Q: How does an antibody grip a largely helical surface where acidic side chains crowd around hydrophobic ones? The target is a Pseudomonas DUF3969 domain-containing protein, and the binder is an antibody Fv.

Target: MEKTVALAIEALEPEEATRLVCALALGLLRAVQDEAIDLEEAERLLFSPRTAHTLQHKGLGPELPQLILECCELEDVLSLIPERFAHNVEAMAERFSSLLKGDAGYEERTRKKAGRVDLYVIR

Starting Fv: VH: EVQLVQSGAEVKKPGSSVKVSCKASGGTFSSLGVSWVRQAPGQGLEWMGGILGSLGAQNYAQKFQGRVTITADESTSTAYMELSSLRSEDTAVYYCARKHSKHIKSGSWGQGTLVTVSS VL: NFMLTQPHSVSESPGKTVTISCTRSSGKFFGSYLYWYQQRPGSAPTTVIYRGSQRPSGVPDRFSGSIDSSSNSASLTISGLKTEDEADYYCQSSYFKDADVVFGGGTKLTVL

Predicted complex (target, then binder):
């Protein structure tokens, strides 16, 4: 079977890649909450163990890959205890927002490094 | 492969309670998450509630709120459903089921537990 | 809360294809919310489709699931029908805004 790319992200710096992934995660969680997309689509785009492993291998851890892995559990919440789904989505969104806010100091320390981070999600 | 084995059939009087167990064995899994579903004679399937052990959280169908309690014991890999204030309408086969997901790769249904409520 | 409506019965000959519908009364139909179960007489249900279109291990690829947003319905399609496929079939969906899990009424499939 020929592999296809579901999502590709290219960033100049590791911090930029982290911020782009956090922003994307926030958007997907909101879109799921608003029923603009299916949770399965969010999983195809970002919330998979494959994505978490790719982030780790690109040196974007450990916090971001762990958040992605935790989002993989939203499927179980939806199927078994749907009452808790909206709360869990909001809790995950708050954690991505906090990670995004917390990178301001990191940007200053890494500004001197030249680097390219390519992230590919293969389906 | 994970298997779900339920406790045996029970005959109960109106006003009493029943507690059905569902033991998971075999295979590998990280947390006990099950749904409880019942089926009255000649009728369809009806969801009663679910539990996700990793979060220690339950959700009960509104119809059963106040009468049903769902718990899990992770140390014995056993889930429980207790239904109180039994009525003749509660006569049914009670099933536990695990759902397939990216994290629970072996979904299955228990064999069912017949609960008969008669005077 | 919403309801899931299925035809009461369907029938078809061995080797042919049958489609069983599941129509949602209100709200948007997403695959993440959708499961299909098979129940043979006297037996516990088994899952044949999860997450709208995924097959558990051991379920043959002649079973398929799909969703049609324009009609707010889901379909279970069984091709190459075998006599062993004769069973009751239930769709099931969860919905977080209703905090509920709902089953369709079931469809009896007869293989003549």

A: Covering hydrophobic groups is generally favorable, but carboxylates buried alongside them need polar partners to replace water. All structures and binding effects here are computed rather than measured. Numbering runs sequentially along each chain, and "the reference" means the best design so far.

Q: Does the heavy-chain K105P mutant retain, exceed or fall short of the starting binding?

A: It is predicted to retain it, so the reference stays. Neither lysine nor proline at this CDR-H3 position makes lasting contact with the target.

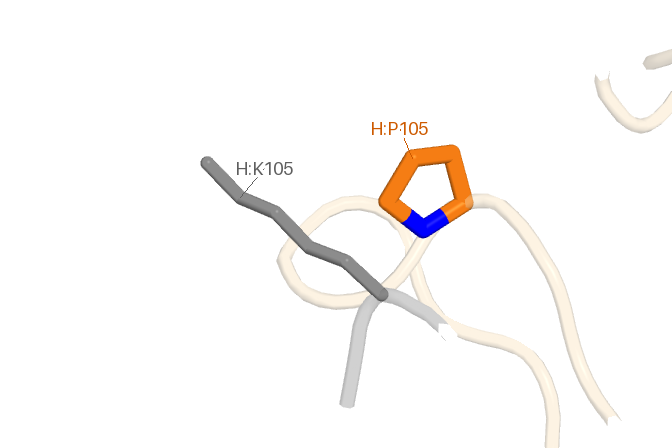
Heavy-chain K105P, with the old side chain gray and the new orange; target residues, blue in other close-ups, are too distant to appear. Throughout, dashed lines are the polar contacts of just the one model drawn; only those that persist from model to model count as bonds in the text.

Q: After light-chain F29I+Y33P, how well does the Fv bind?

A: Probably better, and this becomes the reference. In CDR-L1, position 29 has no stable contact either way, while P33 keeps tyrosine's contact with target L78 and adds S79. Light-chain R51 gains a salt bridge to target E40, though light-chain F30 loses its packing. The loop may be settling differently, but neither mutation can be credited alone.

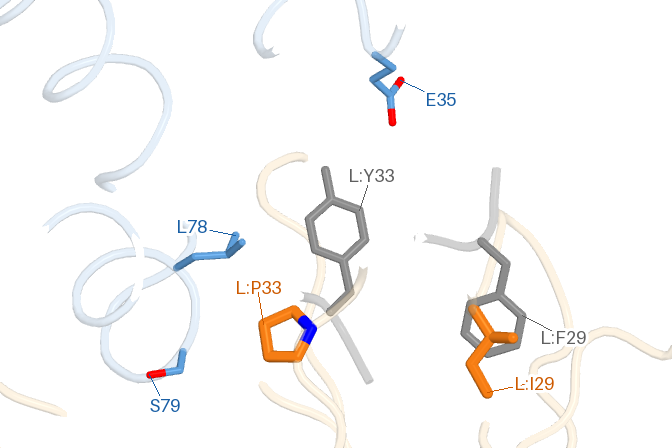
Light-chain F29I+Y33P with target E35, L78 and S79.

Q: What does light-chain G31A do to target engagement?

A: It probably strengthens it, and is carried forward. Glycine grazes target D38, and alanine only grazes E35 and L78. Nearby, light-chain F30 regains target D38 and light-chain S32 meets target L78, while some packing on S79 goes. The methyl group may help by restricting a flexible backbone.

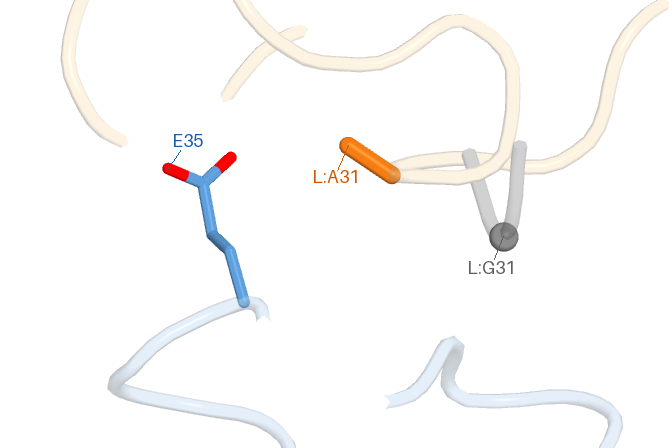
Light-chain G31A near target E35, with the old binder overlaid on the new pose.

Q: Is heavy-chain V34I+K102F with light-chain Y95H bad news for binding?

A: Yes, predicted binding suffers greatly. Heavy-chain position 34 still just brushes target L80, and heavy-chain F102 keeps lysine's contacts with target E43 and E75 while adding S48. Light-chain H95 loses tyrosine's hydrogen bond and packing with target E35, a plausible cause that this combination cannot isolate.

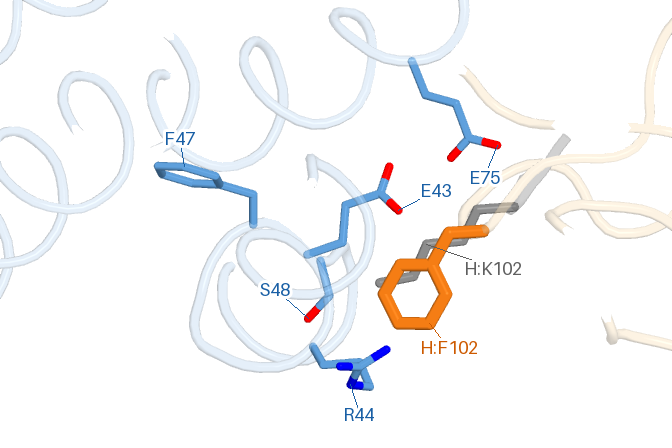
Heavy-chain K102F with target E43, S48 and E75.

Q: Is heavy-chain G50L with light-chain S94G likely to make the Fv stickier?

A: No, it is expected to be far less sticky, with no reliable bound arrangement. In the reference, light-chain S94 hydrogen-bonds to the backbone of target L78 and rests against P82, while heavy-chain G50 skims target L80 and I81. Losing the hydroxyl or crowding in a leucine could each hurt.

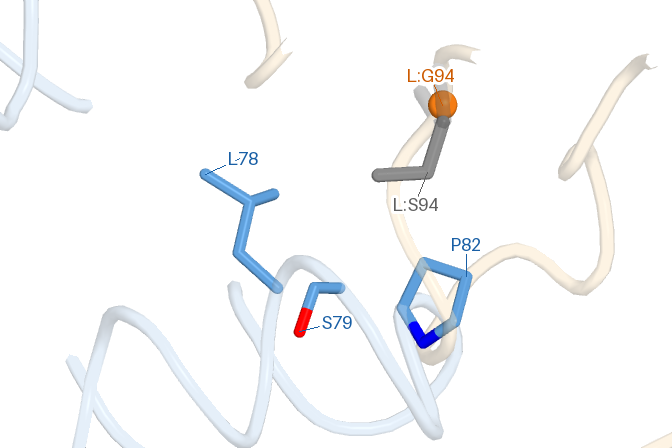
Light-chain S94G overlaid on the earlier pose, with target L78, S79 and P82.

Q: Is heavy-chain I104P with light-chain F30N tolerated without loss of affinity?

A: No, predicted affinity falls sharply. Light-chain N30 gains a hydrogen bond to target D38 but gives up I37. Heavy-chain P104 loses a faint contact with target D76, and its neighbors lose contacts with target E43, E75 and S79, suggesting that proline may distort CDR-H3.

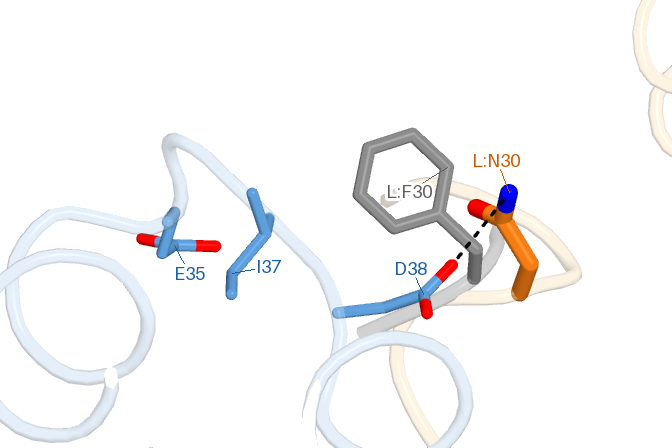
Light-chain F30N with target E35, I37 and D38.

Q: Does heavy-chain L52F with light-chain Y95L match, exceed or fall short of the reference?

A: It falls far short in the predictions, which cannot place it reliably. Heavy-chain L52 normally fits against target D76, V77 and I81, where phenylalanine may be too bulky. Light-chain Y95L also removes a hydrogen-bonding partner of target E35.

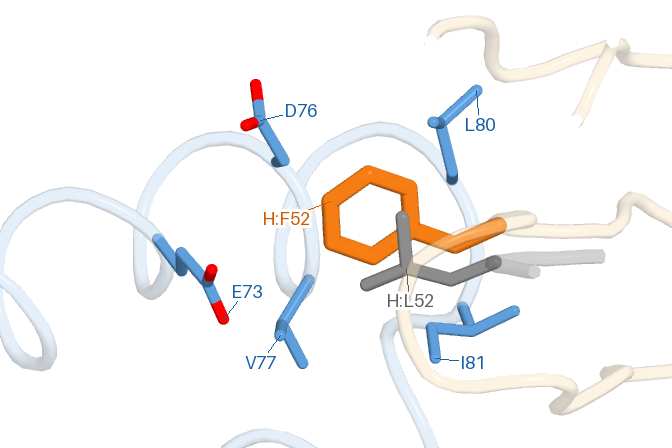
Heavy-chain L52F with target D76, V77 and I81.

Q: How well does it bind after heavy-chain K102G+H103D with light-chain F96Q?

A: Probably much less well, and no dependable complex emerges. Heavy-chain H103, which hydrogen-bonds to target D76, becomes an acid just as the adjacent lysine disappears, so repulsion is plausible. Light-chain F96 also gives up the ring that lies against target E35, L78 and F85.

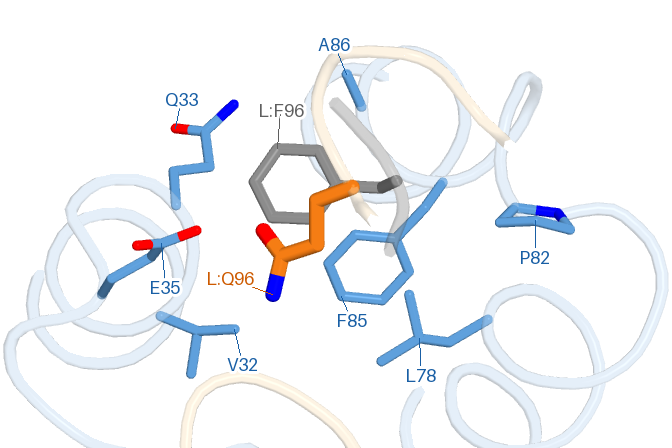
Light-chain F96Q with target E35, L78 and F85.

Q: What follows for engagement from heavy-chain A57L+S101K with light-chain A31W?

A: It is predicted to be much weaker. Heavy-chain L57 adds target I81 to its R84 contact, heavy-chain K101 replaces a hydrogen bond to target D76 with a salt bridge, and light-chain W31 covers target E35 and D38. Contacts with target E43, E75, S79 and E83 are lost, but the contacts don't clearly explain so large a drop.

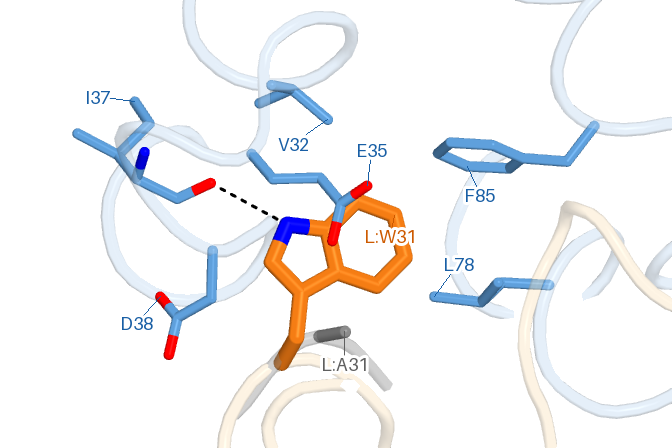
Light-chain A31W with target E35, D38 and L78.

Q: Is light-chain F96I bad news?

A: Yes, modelled binding suffers badly, and the Fv has no trustworthy placement. This single mutation isolates the phenylalanine that meets target E35, L78 and F85. Isoleucine is also hydrophobic, so the ring's reach or flat shape seems to matter.

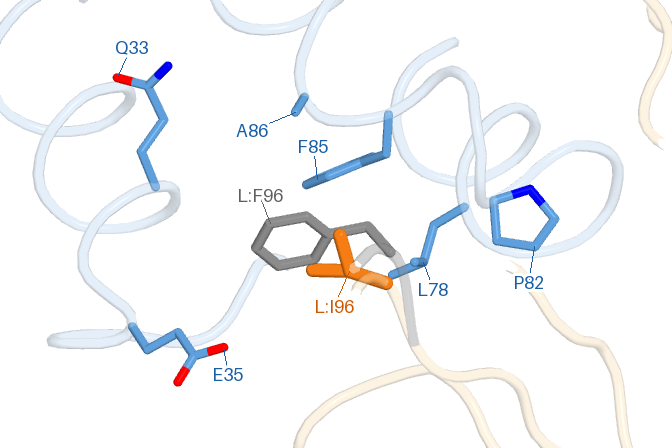
Light-chain F96I with target Q33, E35, L78 and F85.

Q: Should heavy-chain K102F+K105P+G107F make it stickier?

A: Yes, it is predicted to be stickier, and becomes the reference. In CDR-H3, F102 loses a backbone hydrogen bond to target E75 but spreads from E43 onto S48, P49 and C72. Heavy-chain P105 and F107, at previously unengaged positions, reach target E75 and L80 respectively, and heavy-chain K99 gains a salt bridge to target D76. Broader nonpolar packing may explain the gain, but credit belongs to the set, since K105P alone changes little in the starting design.

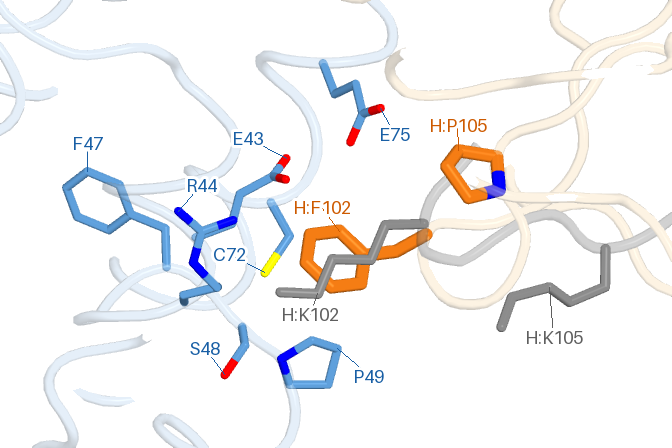
Heavy-chain K102F+K105P with target E43, S48, P49, C72 and E75.

Q: Can light-chain Y35L be made without losing affinity?

A: No, computed affinity drops steeply. Tyrosine hydrogen-bonds to target S79, whereas leucine makes no persistent contact, and several heavy-chain contacts also slip. The position appears to need tyrosine's length, its hydroxyl, or both.

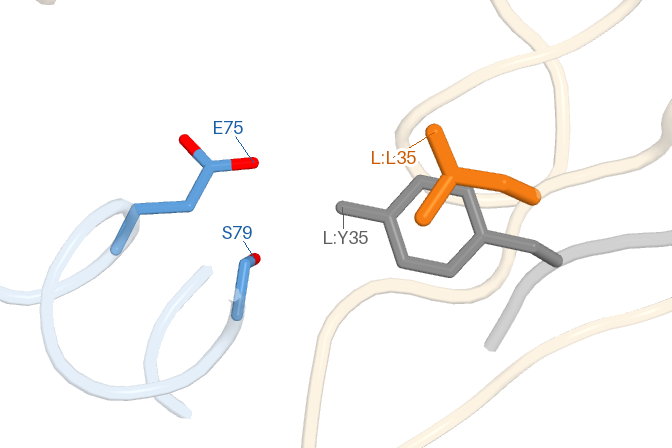
Light-chain Y35L with target E75 and S79.

Q: Does heavy-chain Q58A with light-chain F30V+A99P retain, exceed or fall short of the reference's binding?

A: It is expected to retain it, and the reference stands. Heavy-chain position 58 remains marginal. Light-chain V30 surrenders phenylalanine's packing along target E35 to D38, while light-chain P99 adds target P82 to its E83 contact. These changes may cancel, or each may matter little.

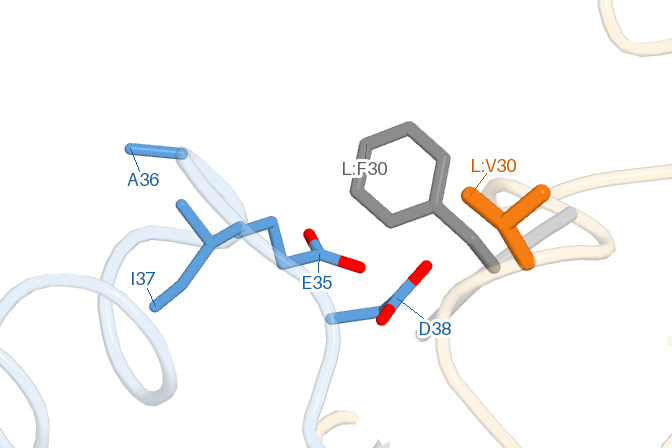
Light-chain F30V with target E35, A36, I37 and D38.

Q: After heavy-chain L52D+N59W, how good is binding?

A: Probably far poorer, with no convincing docked structure. Aspartate replaces a leucine lying against target E73, D76, V77 and I81, likely setting acid against acid. Tryptophan replaces an asparagine that hydrogen-bonds to both the backbone and side chain of target E83. Either could be responsible.

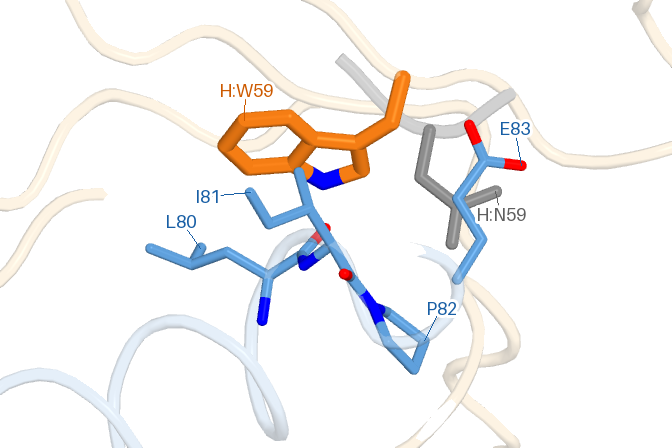
Heavy-chain N59W overlaid on the earlier pose, with target I81, P82 and E83.

Q: How does heavy-chain S54H affect engagement?

A: Probably very little, so it is not kept. Histidine preserves serine's hydrogen bond to target E73 and adds packing there, without evident benefit.

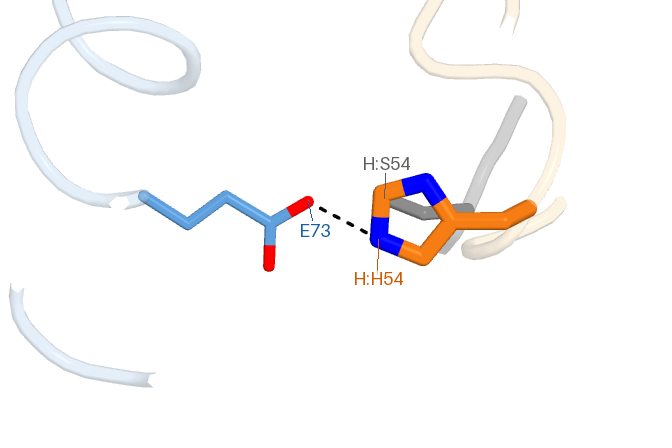
Heavy-chain S54H with target E73.

Q: Is heavy-chain G33W+K99V with light-chain A99H bad news for binding?

A: Yes, predicted binding suffers heavily, and the bound geometry is uncertain. Valine cannot form heavy-chain K99's salt bridge to target D76, and tryptophan may crowd target L80, which glycine only brushes. Histidine adds bulk where alanine meets target E83. Their effects cannot be separated.

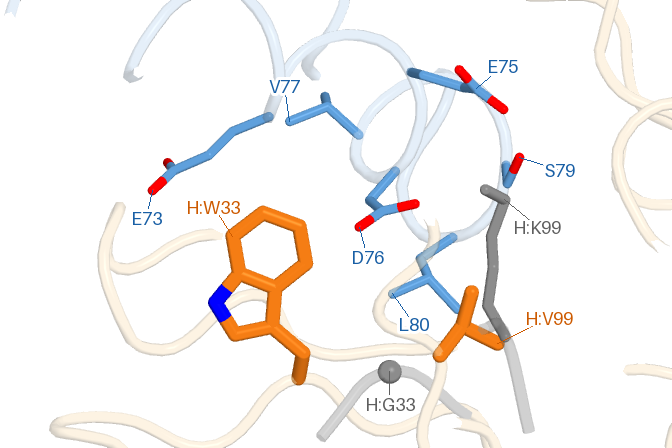
Heavy-chain G33W+K99V with target D76, S79 and L80.

Q: Which design comes out best overall?

A: The one carrying heavy-chain K102F+K105P+G107F and light-chain F29I+G31A+Y33P. It has a confidently modelled interface and is predicted to bind far better than the start.

Final Fv: VH: EVQLVQSGAEVKKPGSSVKVSCKASGGTFSSLGVSWVRQAPGQGLEWMGGILGSLGAQNYAQKFQGRVTITADESTSTAYMELSSLRSEDTAVYYCARKHSFHIPSFSWGQGTLVTVSS VL: NFMLTQPHSVSESPGKTVTISCTRSSGKIFASPLYWYQQRPGSAPTTVIYRGSQRPSGVPDRFSGSIDSSSNSASLTISGLKTEDEADYYCQSSYFKDADVVFGGGTKLTVL

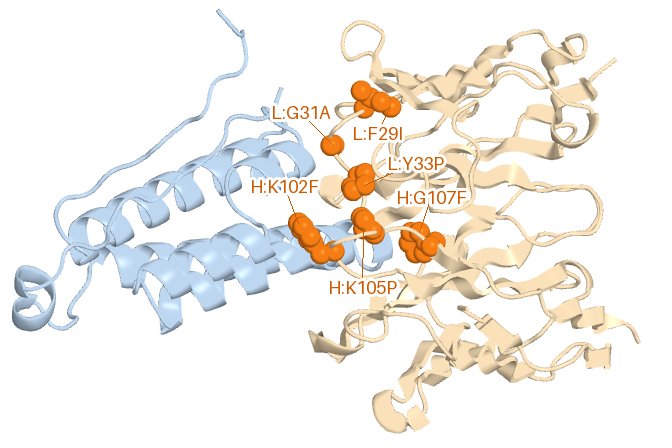
The final complex, with the target pale blue, the binder pale orange and side chains that differ from the start as orange spheres.

Q: What does this target want from a binder?

A: The predictions favor fitted nonpolar packing interspersed with polar partners. The clearest cases are an aromatic ring at light-chain 96, against target L78 and F85, and tyrosine at light-chain 35, bonding to target S79. Alanine is preferred to glycine at light-chain 31. Combined mutations support light-chain P33 with I29, and heavy-chain F102, P105 and F107 together.

With less certainty, they favor keeping heavy-chain L52 against target V77 and I81, and keeping partners for the acids: heavy-chain K99 for target D76, heavy-chain N59 for target E83, and light-chain Y95 for target E35. Mutants that remove those partners, bring acids near target D76 or enlarge the heavy-chain glycines at 33 and 50 all fare poorly, though always alongside other mutations. Extra contact alone does not reliably improve predicted binding.